# Fitting an antibody to ABC-three component system middle component 7

The surface covered by this antibody Fv runs from an exposed loop onto a helix bearing hydrophobic and acidic side chains, and across to an acidic turn between two strands. It belongs to ABC-three component system middle component 7 from Actinomycetaceae, possibly one domain of the full protein.

Target sequence: MIRLPNKLYTYKESTLALFPPIMEALETGSMPVLELREAVREHIPSATDFIEALSLLLALGSLNLNDDEGTVEHAR

Starting antibody: VH: QVQLQQSGAEVMKPGASVKISCKGTGYTLKDSSIEWVKQRPGHGLERIGEIYPNKDYANYNEKFRGKATFTADKSSKTAYMQLSSLTSEDSAVYYCARRNTGSSSEIYWGQGTSVTVSS VL: DVLMTQTPLSLPVSLGDQASISCRSSQSVSYLFTPNQLEWYLQKPGQSPKLLIYKASNRASGVPDRFSGSGSGTDFTLKISRVEAEDLGVYYCFQRSSIPPTFGGGTKLEIK

Backbone model:
């Protein structure tokens, strides 16, 4: 479930707060999805939260997935 | 062409530390992961972990946490692995390998570094 | 950790024979968008490992077409259609779908 800031969830508890760690890890180039998950583990301890945030960033067009190699990069 | 040159064989005493180097040519570190692999005499291959030098990111097999530490020097294209608190179980050949982060088939291995821990 | 089980441990062959090596993982070697993250390596005596197969079935550059990989999920096979002397050594499967990536125990291909 996507958590937006409201009376029950602050920004830090929302799905939106998960985007910066993912975007920052990819600033220096593409990364395999497995390694990206590990690189952001401290900021995103929940694997479910990671999958949701990554899926949203892909759907919004902020990131591109290379299907052949399973790598992710910024969509410029 | 990609080439990896590892530092020479080491004979160490128990409790000491050793630092193995892996110097590369023919590629850039920004699109590389450097993997480290252990092979004890008469045993199979065991993956220690990897470092992404351009991302300041490393991951380790939990078995080697506290034993192995990865660093890299981007200016010299050299990756390092330090092994601490050596025991006889650390006696092995250690390999480094460079993998292209965008191509799983592009992997190149160093020649190996023998570490012997004598009691 | 994902356990990679290879069989047999030793495979004696005559030159020209077909050889078949099995690798079974304790869980699927797929992660999200990356299926079949399974590699095969050959290590000859005194040498570094050499990549033969990646993504379960793709031959690496320079690898002869007598080598083929197959399988998916948890069961994988490496086949050598006609064994040559240069093929002798220890074969390892390797998964890159879960942290930590892990090797199988190895299969020694040797002359009868």
């Amino acid at each position: 479930m996507i958590r937006l800031p409201n009376k029950l969830y602050t920004y830090k508890e929302s799905t939106l707060a998960l985007f910066p760690p993912i975007m920052e890890a990819l600033e220096t180039g593409s990364m395999p999805v497995l390694e990206l998950r590990e690189a952001v583990r401290e900021h995103i301890p929940s694997a479910t939260d990671f999958i949701e945030a990554l899926s949203l960033l892909l759907a919004l067009g902020s990131l591109n997935l290379n299907d052949d190699e399973g790598t992710v990069e910024h969509a410029r | 062409q990609v080439q990896l040159q590892q530092s020479g064989a080491e004979v160490m005493k128990p409790g000491a530390s050793v630092k193995i180097s892996c110097k590369g040519t023919g590629y850039t570190l920004k699109d590389s992961s450097i993997e480290w692999v252990k092979q004890r005499p008469g045993h199979g291959l065991e993956r220690i972990g990897e470092i992404y030098p351009n991302k300041d990111y490393a991951n380790y097999n939990e078995k080697f946490r506290g034993k192995a530490t990865f660093t890299a020097d981007k200016s010299s294209k050299t990756a390092y692995m330090q092994l601490s608190s050596l025991t006889s179980e650390d006696s092995a050949v250690y390999y480094c390998a460079r993998r292209n982060t965008g191509s799983s088939s592009e992997i190149y291995w160093g020649q190996g570094t023998s570490v012997t821990v004598s009691s | 950790d994902v356990l990679m089980t290879q069989t047999p441990l030793s495979l004696p062959v005559s030159l020209g024979d077909q050889a078949s090596i099995s690798c079974r993982s304790s869980q699927s070697v797929s992660y999200l968008f990356t299926p079949n993250q399974l590699e095969w390596y050959l290590q000859k005596p005194g040498q570094s490992p050499k990549l033969l197969i990646y993504k379960a079935s793709n031959r690496a550059s320079g690898v002869p077409d007598r080598f083929s990989g197959s399988g998916s999920g948890t069961d994988f096979t490496l086949k050598i259609s006609r064994v040559e002397a240069e093929d002798l050594g220890v074969y390892y499967c390797f998964q890159r779908s879960s942290i930590p990536p892990t090797f199988g125990g190895g299969t020694k291909l040797e002359i009868k």

Nothing here is measured: the structures are predicted, and each change is judged by how a computer model rates the interface. H: and L: mark the antibody's heavy and light chains, target residues have no prefix, and numbering is sequential along each chain. Each design is built on, and compared with, the best so far, called the current lead.

## CDR-H2, CDR-H3 and CDR-L3

What happens with H:Y57W and H:S104A? H:Tyr57 rests against Met31, Glu38 and Ala39, while the backbone of H:Ser104 hydrogen-bonds to Glu69. The pair is computed to be favorable and becomes the current lead. Tryptophan keeps the old contacts and adds Glu35, although H:Asn59 loses its hydrogen bond to that residue. Alanine preserves the backbone bond. The broader ring may cover the helix better, but the two changes are not separated here.

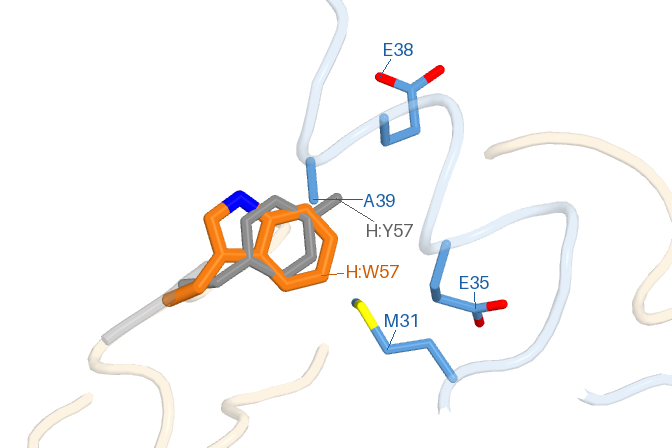
H:Y57W beside Met31, Glu35, Glu38 and Ala39, with the old side chain gray, the new one orange and target residues blue. In every panel, a dashed line is a polar contact in that particular model; the text counts only contacts that most of the models share.

How do H:T101L and L:S97L fare? H:Thr101 makes a backbone hydrogen bond to Ser30, and L:Ser97 grazes Leu34. This design is computed to be strongly unfavorable, with no reliable placement on the target. Either leucine might crowd a space that suits a shorter residue.

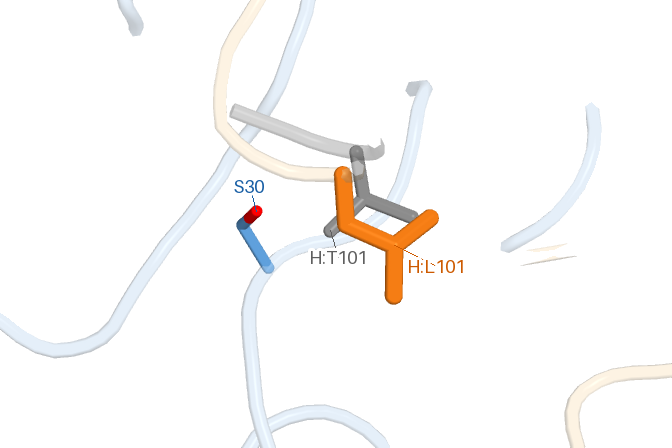
H:T101L near Ser30, with the designs superimposed.

What about H:N54S with H:K55N? H:Asn54 hydrogen-bonds to the Thr28 backbone. H:Lys55 bonds to Thr28 and the backbones of Ala25 and Gly29, and lies against Met31. The result is computed to be strongly unfavorable, and the model cannot settle on a pose. The shorter side chains probably fall short of their partners in the loop.

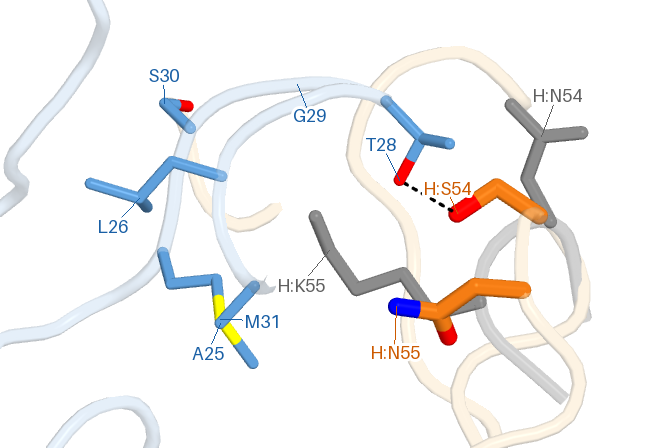
H:K55N and H:N54S beside Ala25, Thr28, Gly29 and Met31.

## CDR-L1 at Val33 and Leu34

What does L:Y31F do? L:Tyr31 sits against Val33 and Leu34. Removing its hydroxyl is computed to be unfavorable. Phenylalanine holds no consistent contact, and neighboring L:Leu32 loses Val33 and Phe50. The hydroxyl may help position the loop, though no hydrogen bond to the target explains the effect.

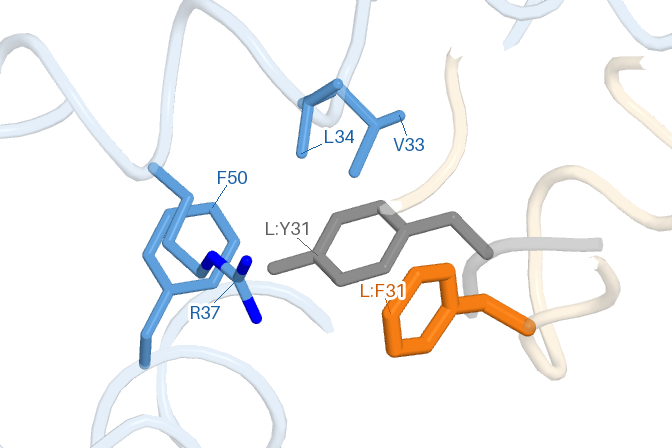
L:Y31F near Val33, Leu34, Arg37 and Phe50.

And L:Y31R, replacing that same ring on Val33 and Leu34? This change is computed to be strongly unfavorable and leaves the docking uncertain. A flexible, positive side chain is probably a poor cover for two hydrophobic residues, especially with Arg37 nearby.

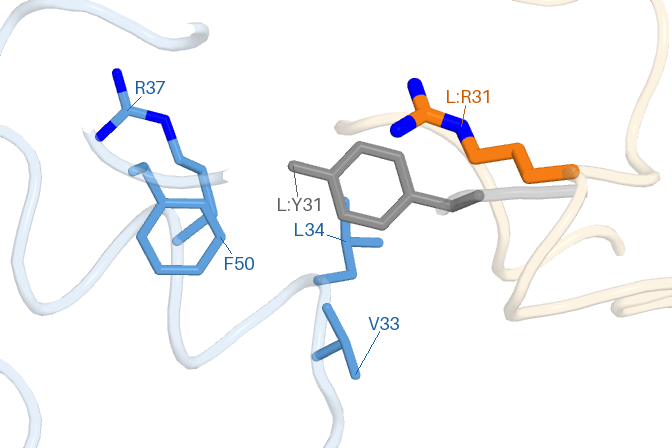
L:Y31R near Val33, Leu34 and Arg37, with the designs superimposed.

## The heavy chain along the target loop

What follows from H:T101V and H:G102K? H:Thr101 has its backbone bond to Ser30, while H:Gly102 only brushes Ser30, Asn66 and Glu69. Computed to be favorable, this design takes over as the current lead. Valine nestles against Ser30, Met31 and Pro32, and lysine touches Ser30 and forms a salt bridge with Glu73. Elsewhere, H:Tyr52 trades Met31 for Pro32, and H:Lys55 loses its Thr28 bond. Valine offers threonine's shape with a nonpolar surface, and lysine complements an acid, so either or both could account for the gain.

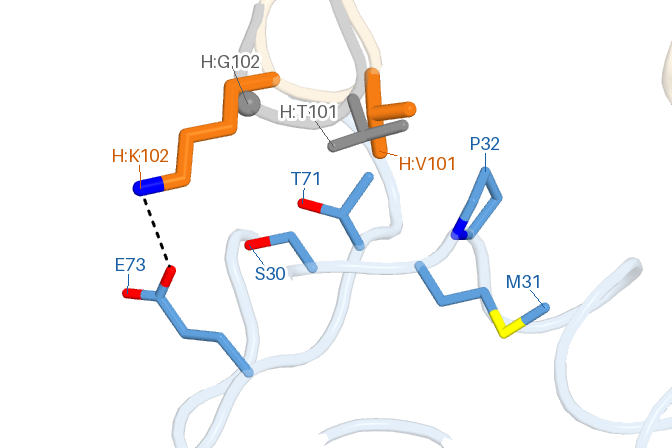
H:T101V and H:G102K with Ser30, Met31, Pro32 and Glu73.

How does H:K55A turn out? The lysine bonds to the Ala25 and Gly29 backbones and leans on Met31. Trimming it is computed to be strongly unfavorable. Alanine merely skims Thr28, and H:Val101 loses Met31. Lysine's amino group, donating hydrogen bonds to backbone carbonyls, appears to anchor this edge.

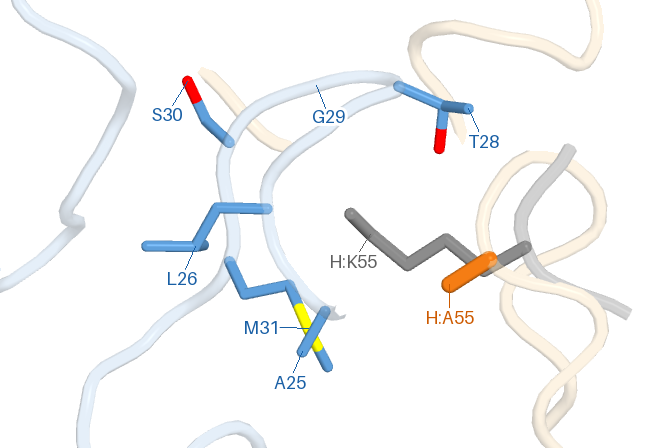
H:K55A beside Ala25, Thr28, Gly29 and Met31.

## The light-chain face and its neighbors

What comes of L:T34M? L:Thr34 lies against Gly70 in the acidic turn. The change is computed to be favorable and joins the current lead. Methionine touches the same glycine, while L:Phe33 loses a contact with Val33. A flexible nonpolar chain may lie well over exposed backbone, but the contacts do not explain the gain.

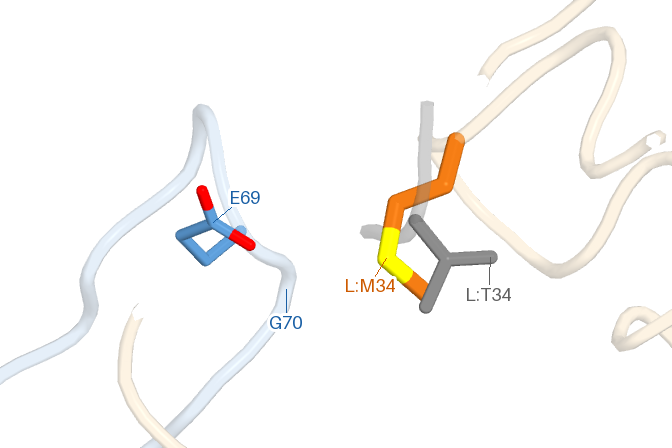
L:T34M beside Glu69 and Gly70.

What is the effect of L:I99S? L:Ile99 contacts Leu34 and Glu38. Serine here is computed to be unfavorable. It keeps Glu38 but loses Leu34, and H:Val101 slips off Met31 and Pro32, despite some contacts regained elsewhere. The likely cost is less hydrophobic cover for Leu34.

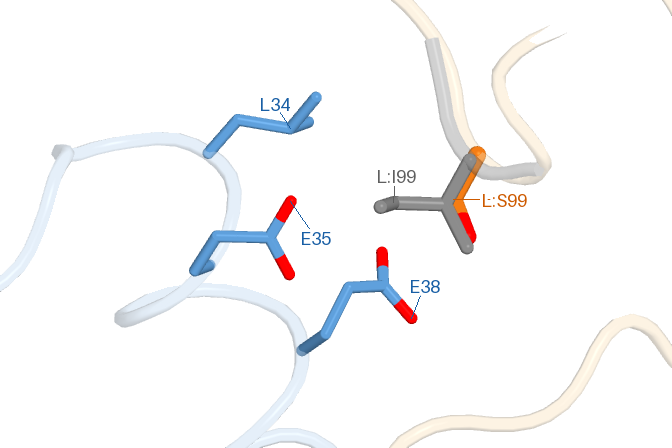
L:I99S with Leu34, Glu35 and Glu38.

How does L:Y31R behave alongside L:S98F? L:Tyr31 covers Val33 and Leu34, and L:Ser98 scarcely reaches Leu34. Together they are computed to be strongly unfavorable. Both new side chains only graze Leu34, and L:Leu32 loses Ile51. Given the earlier result for arginine alone, losing the tyrosine is the likelier cause.

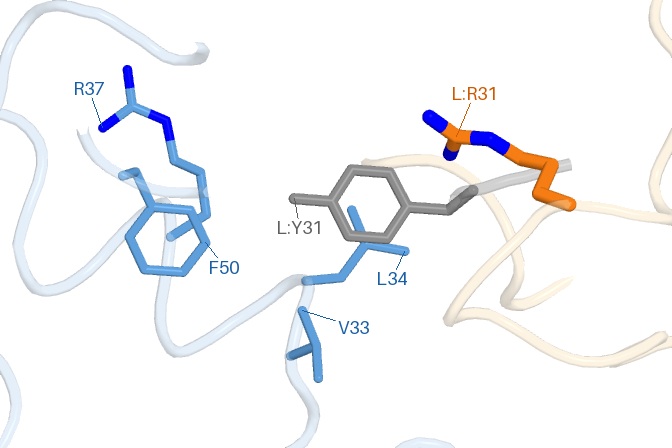
L:Y31R near Val33, Leu34, Arg37 and Phe50.

What about L:L32T with L:S97G? L:Leu32 rests on Ile51, and L:Ser97 lightly touches Leu34. The pair is computed to be about neutral, so the current lead stays. Threonine still reaches Ile51, glycine still skims Leu34, and nearby L:Tyr31 gains Arg37. Both positions seem to tolerate smaller residues.

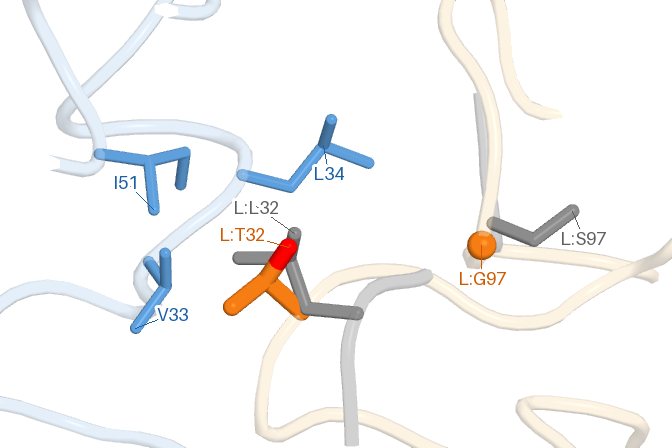
L:L32T and L:S97G with Val33, Leu34 and Ile51.

Where do H:N54Y and L:F33Y lead? H:Asn54 makes hydrogen bonds with Thr28, while L:Phe33 lies against Leu65, Asp67 and Gly70. The combination is computed to be strongly unfavorable, and the antibody adopts a different pose. H:Tyr54 touches Thr28 without those bonds. L:Tyr33 contacts Val33, Leu54, Leu58 and Leu65 and hydrogen-bonds to Ser55. These new contacts apparently do not compensate for the disturbed arrangement, though neither change can be singled out.

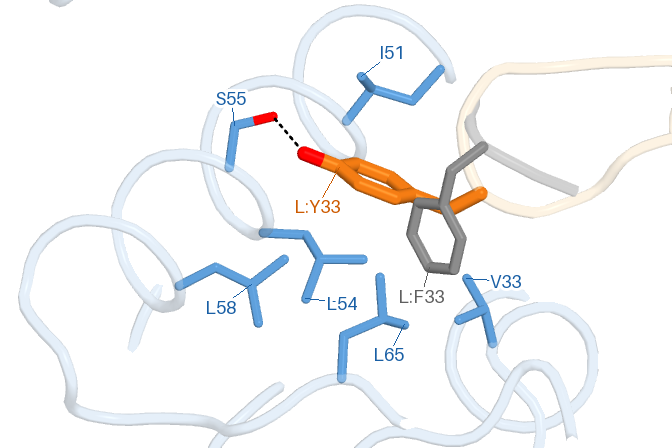
L:F33Y among Val33, Leu54, Ser55, Leu58 and Leu65, with the designs superimposed.

## The helix face and the rim

What does H:K55R do to a lysine that bonds to the Ala25 and Gly29 backbones and touches Met31? It is computed to be strongly unfavorable, yielding no trustworthy pose. Positive charge alone seems insufficient: arginine's broad, flat tip may not fit where lysine's compact one does.

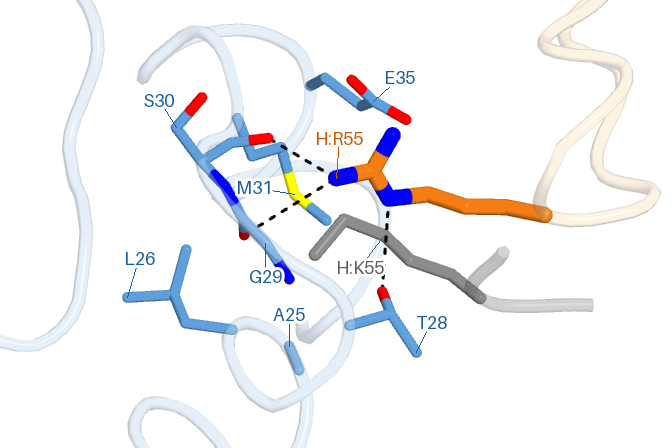
H:K55R near Ala25, Thr28, Gly29 and Met31.

How does H:Y52S fare? H:Tyr52 presses against Pro32 and Glu35. The change is computed to be strongly unfavorable, and the complex becomes ill-defined. Aromatic rings often pack well against proline, and serine is probably too small to substitute.

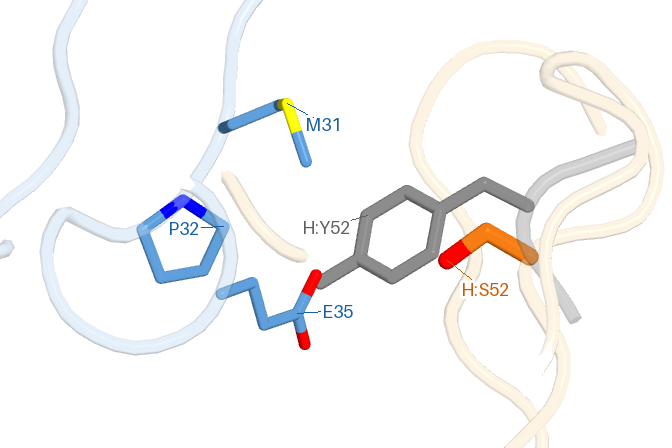
H:Y52S with Met31, Pro32 and Glu35.

What happens with H:E106D? H:Glu106 has no persistent contact with the target. The change is computed to be essentially neutral and is not kept. Aspartate also stays clear, as might be expected for a shorter side chain with the same charge.

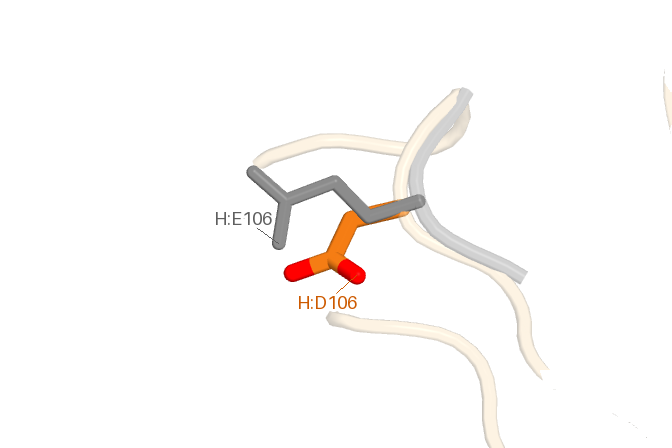
H:E106D, with no target residue close enough to draw.

What about H:E50S with H:W57R? H:Glu50 touches the like-charged Glu35, and H:Trp57 spans Met31, Glu35, Glu38 and Ala39. This design is computed to be strongly unfavorable, with no dependable docking. Although both changes suit an acidic helix in terms of charge, losing the broad ring may outweigh that. H:Glu50 could also support the antibody's own loops.

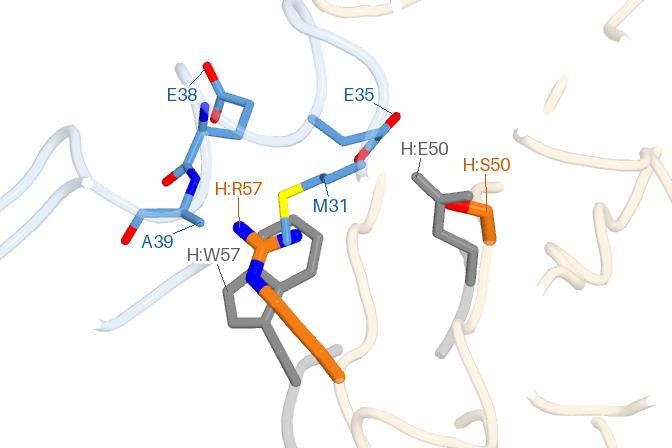
H:W57R and H:E50S near Met31, Glu35, Glu38 and Ala39.

How do H:D56N and H:A104S compare with the current lead? H:Asp56 makes no lasting target contact, and H:Ala104 bonds to Glu69 through its backbone. The effect is computed to be roughly neutral, and neither change is retained. Asparagine remains out of contact, while serine keeps the backbone bond and adds a side-chain bond to Glu69. This hints that tryptophan supplied the gain in the first design.

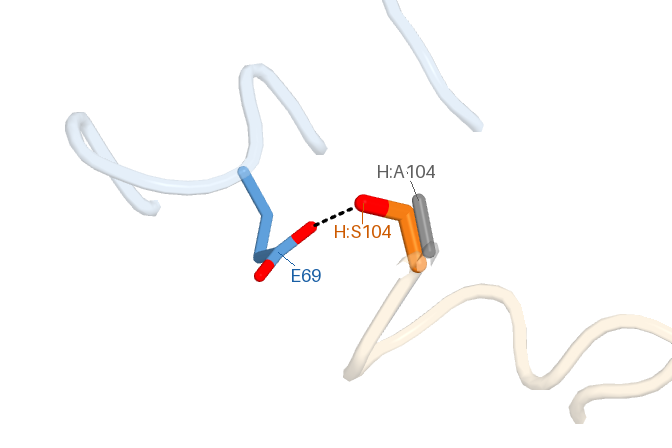
H:A104S beside Glu69.

What results from H:N59K with L:Y31L? H:Asn59 just reaches Glu38, and L:Tyr31 lies over Val33 and Leu34. The pair is computed to be strongly unfavorable, leaving the antibody's position unresolved. Leucine may lack tyrosine's shape and polar tip, consistent with the other replacements there, but the lysine could also contribute.

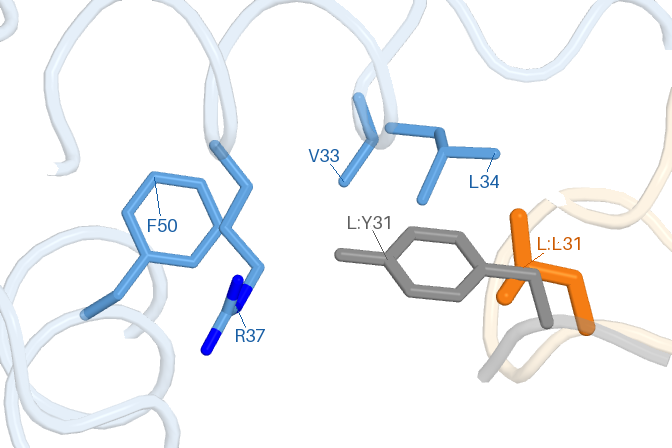
L:Y31L near Val33, Leu34, Arg37 and Phe50.

## The whole interface

The best design carries H:Y57W, H:T101V, H:G102K, H:S104A and L:T34M. It is computed to be strongly favorable relative to the start, with a confidently predicted interface.

Best design: VH: QVQLQQSGAEVMKPGASVKISCKGTGYTLKDSSIEWVKQRPGHGLERIGEIYPNKDWANYNEKFRGKATFTADKSSKTAYMQLSSLTSEDSAVYYCARRNVKSASEIYWGQGTSVTVSS VL: DVLMTQTPLSLPVSLGDQASISCRSSQSVSYLFMPNQLEWYLQKPGQSPKLLIYKASNRASGVPDRFSGSGSGTDFTLKISRVEAEDLGVYYCFQRSSIPPTFGGGTKLEIK

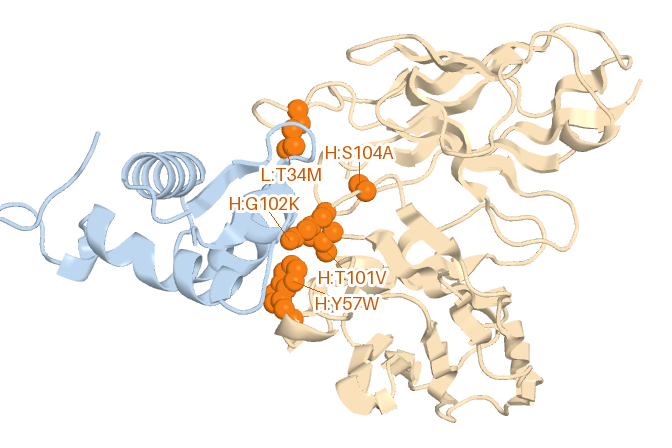
The final complex, with the target pale blue, the antibody pale orange and side chains that differ from the start as orange spheres.

On the heavy chain, the predictions favor H:Lys55 reaching the Ala25 and Gly29 backbones, H:Tyr52 against Pro32, and H:Trp57 across Met31 and the helix. They also favor compact, nonpolar H:Val101 on the loop together with H:Lys102 pairing with Glu73. H:Asn54 at Thr28 and L:Phe33 at Leu65 look worth keeping, though each is only changed alongside another residue.

On the light chain, they favor tyrosine specifically at L:31 over Val33 and Leu34, hydrophobic L:Ile99 beside Leu34, and L:Met34 against Gly70. Modest changes appear tolerated at L:32, L:97, H:56, H:104 and H:106.

The predictions argue against replacing H:Lys55 even with arginine, shrinking the side chains that cover Pro32 and Leu34, or trading an aromatic contact for positive charge just because the target has acids nearby.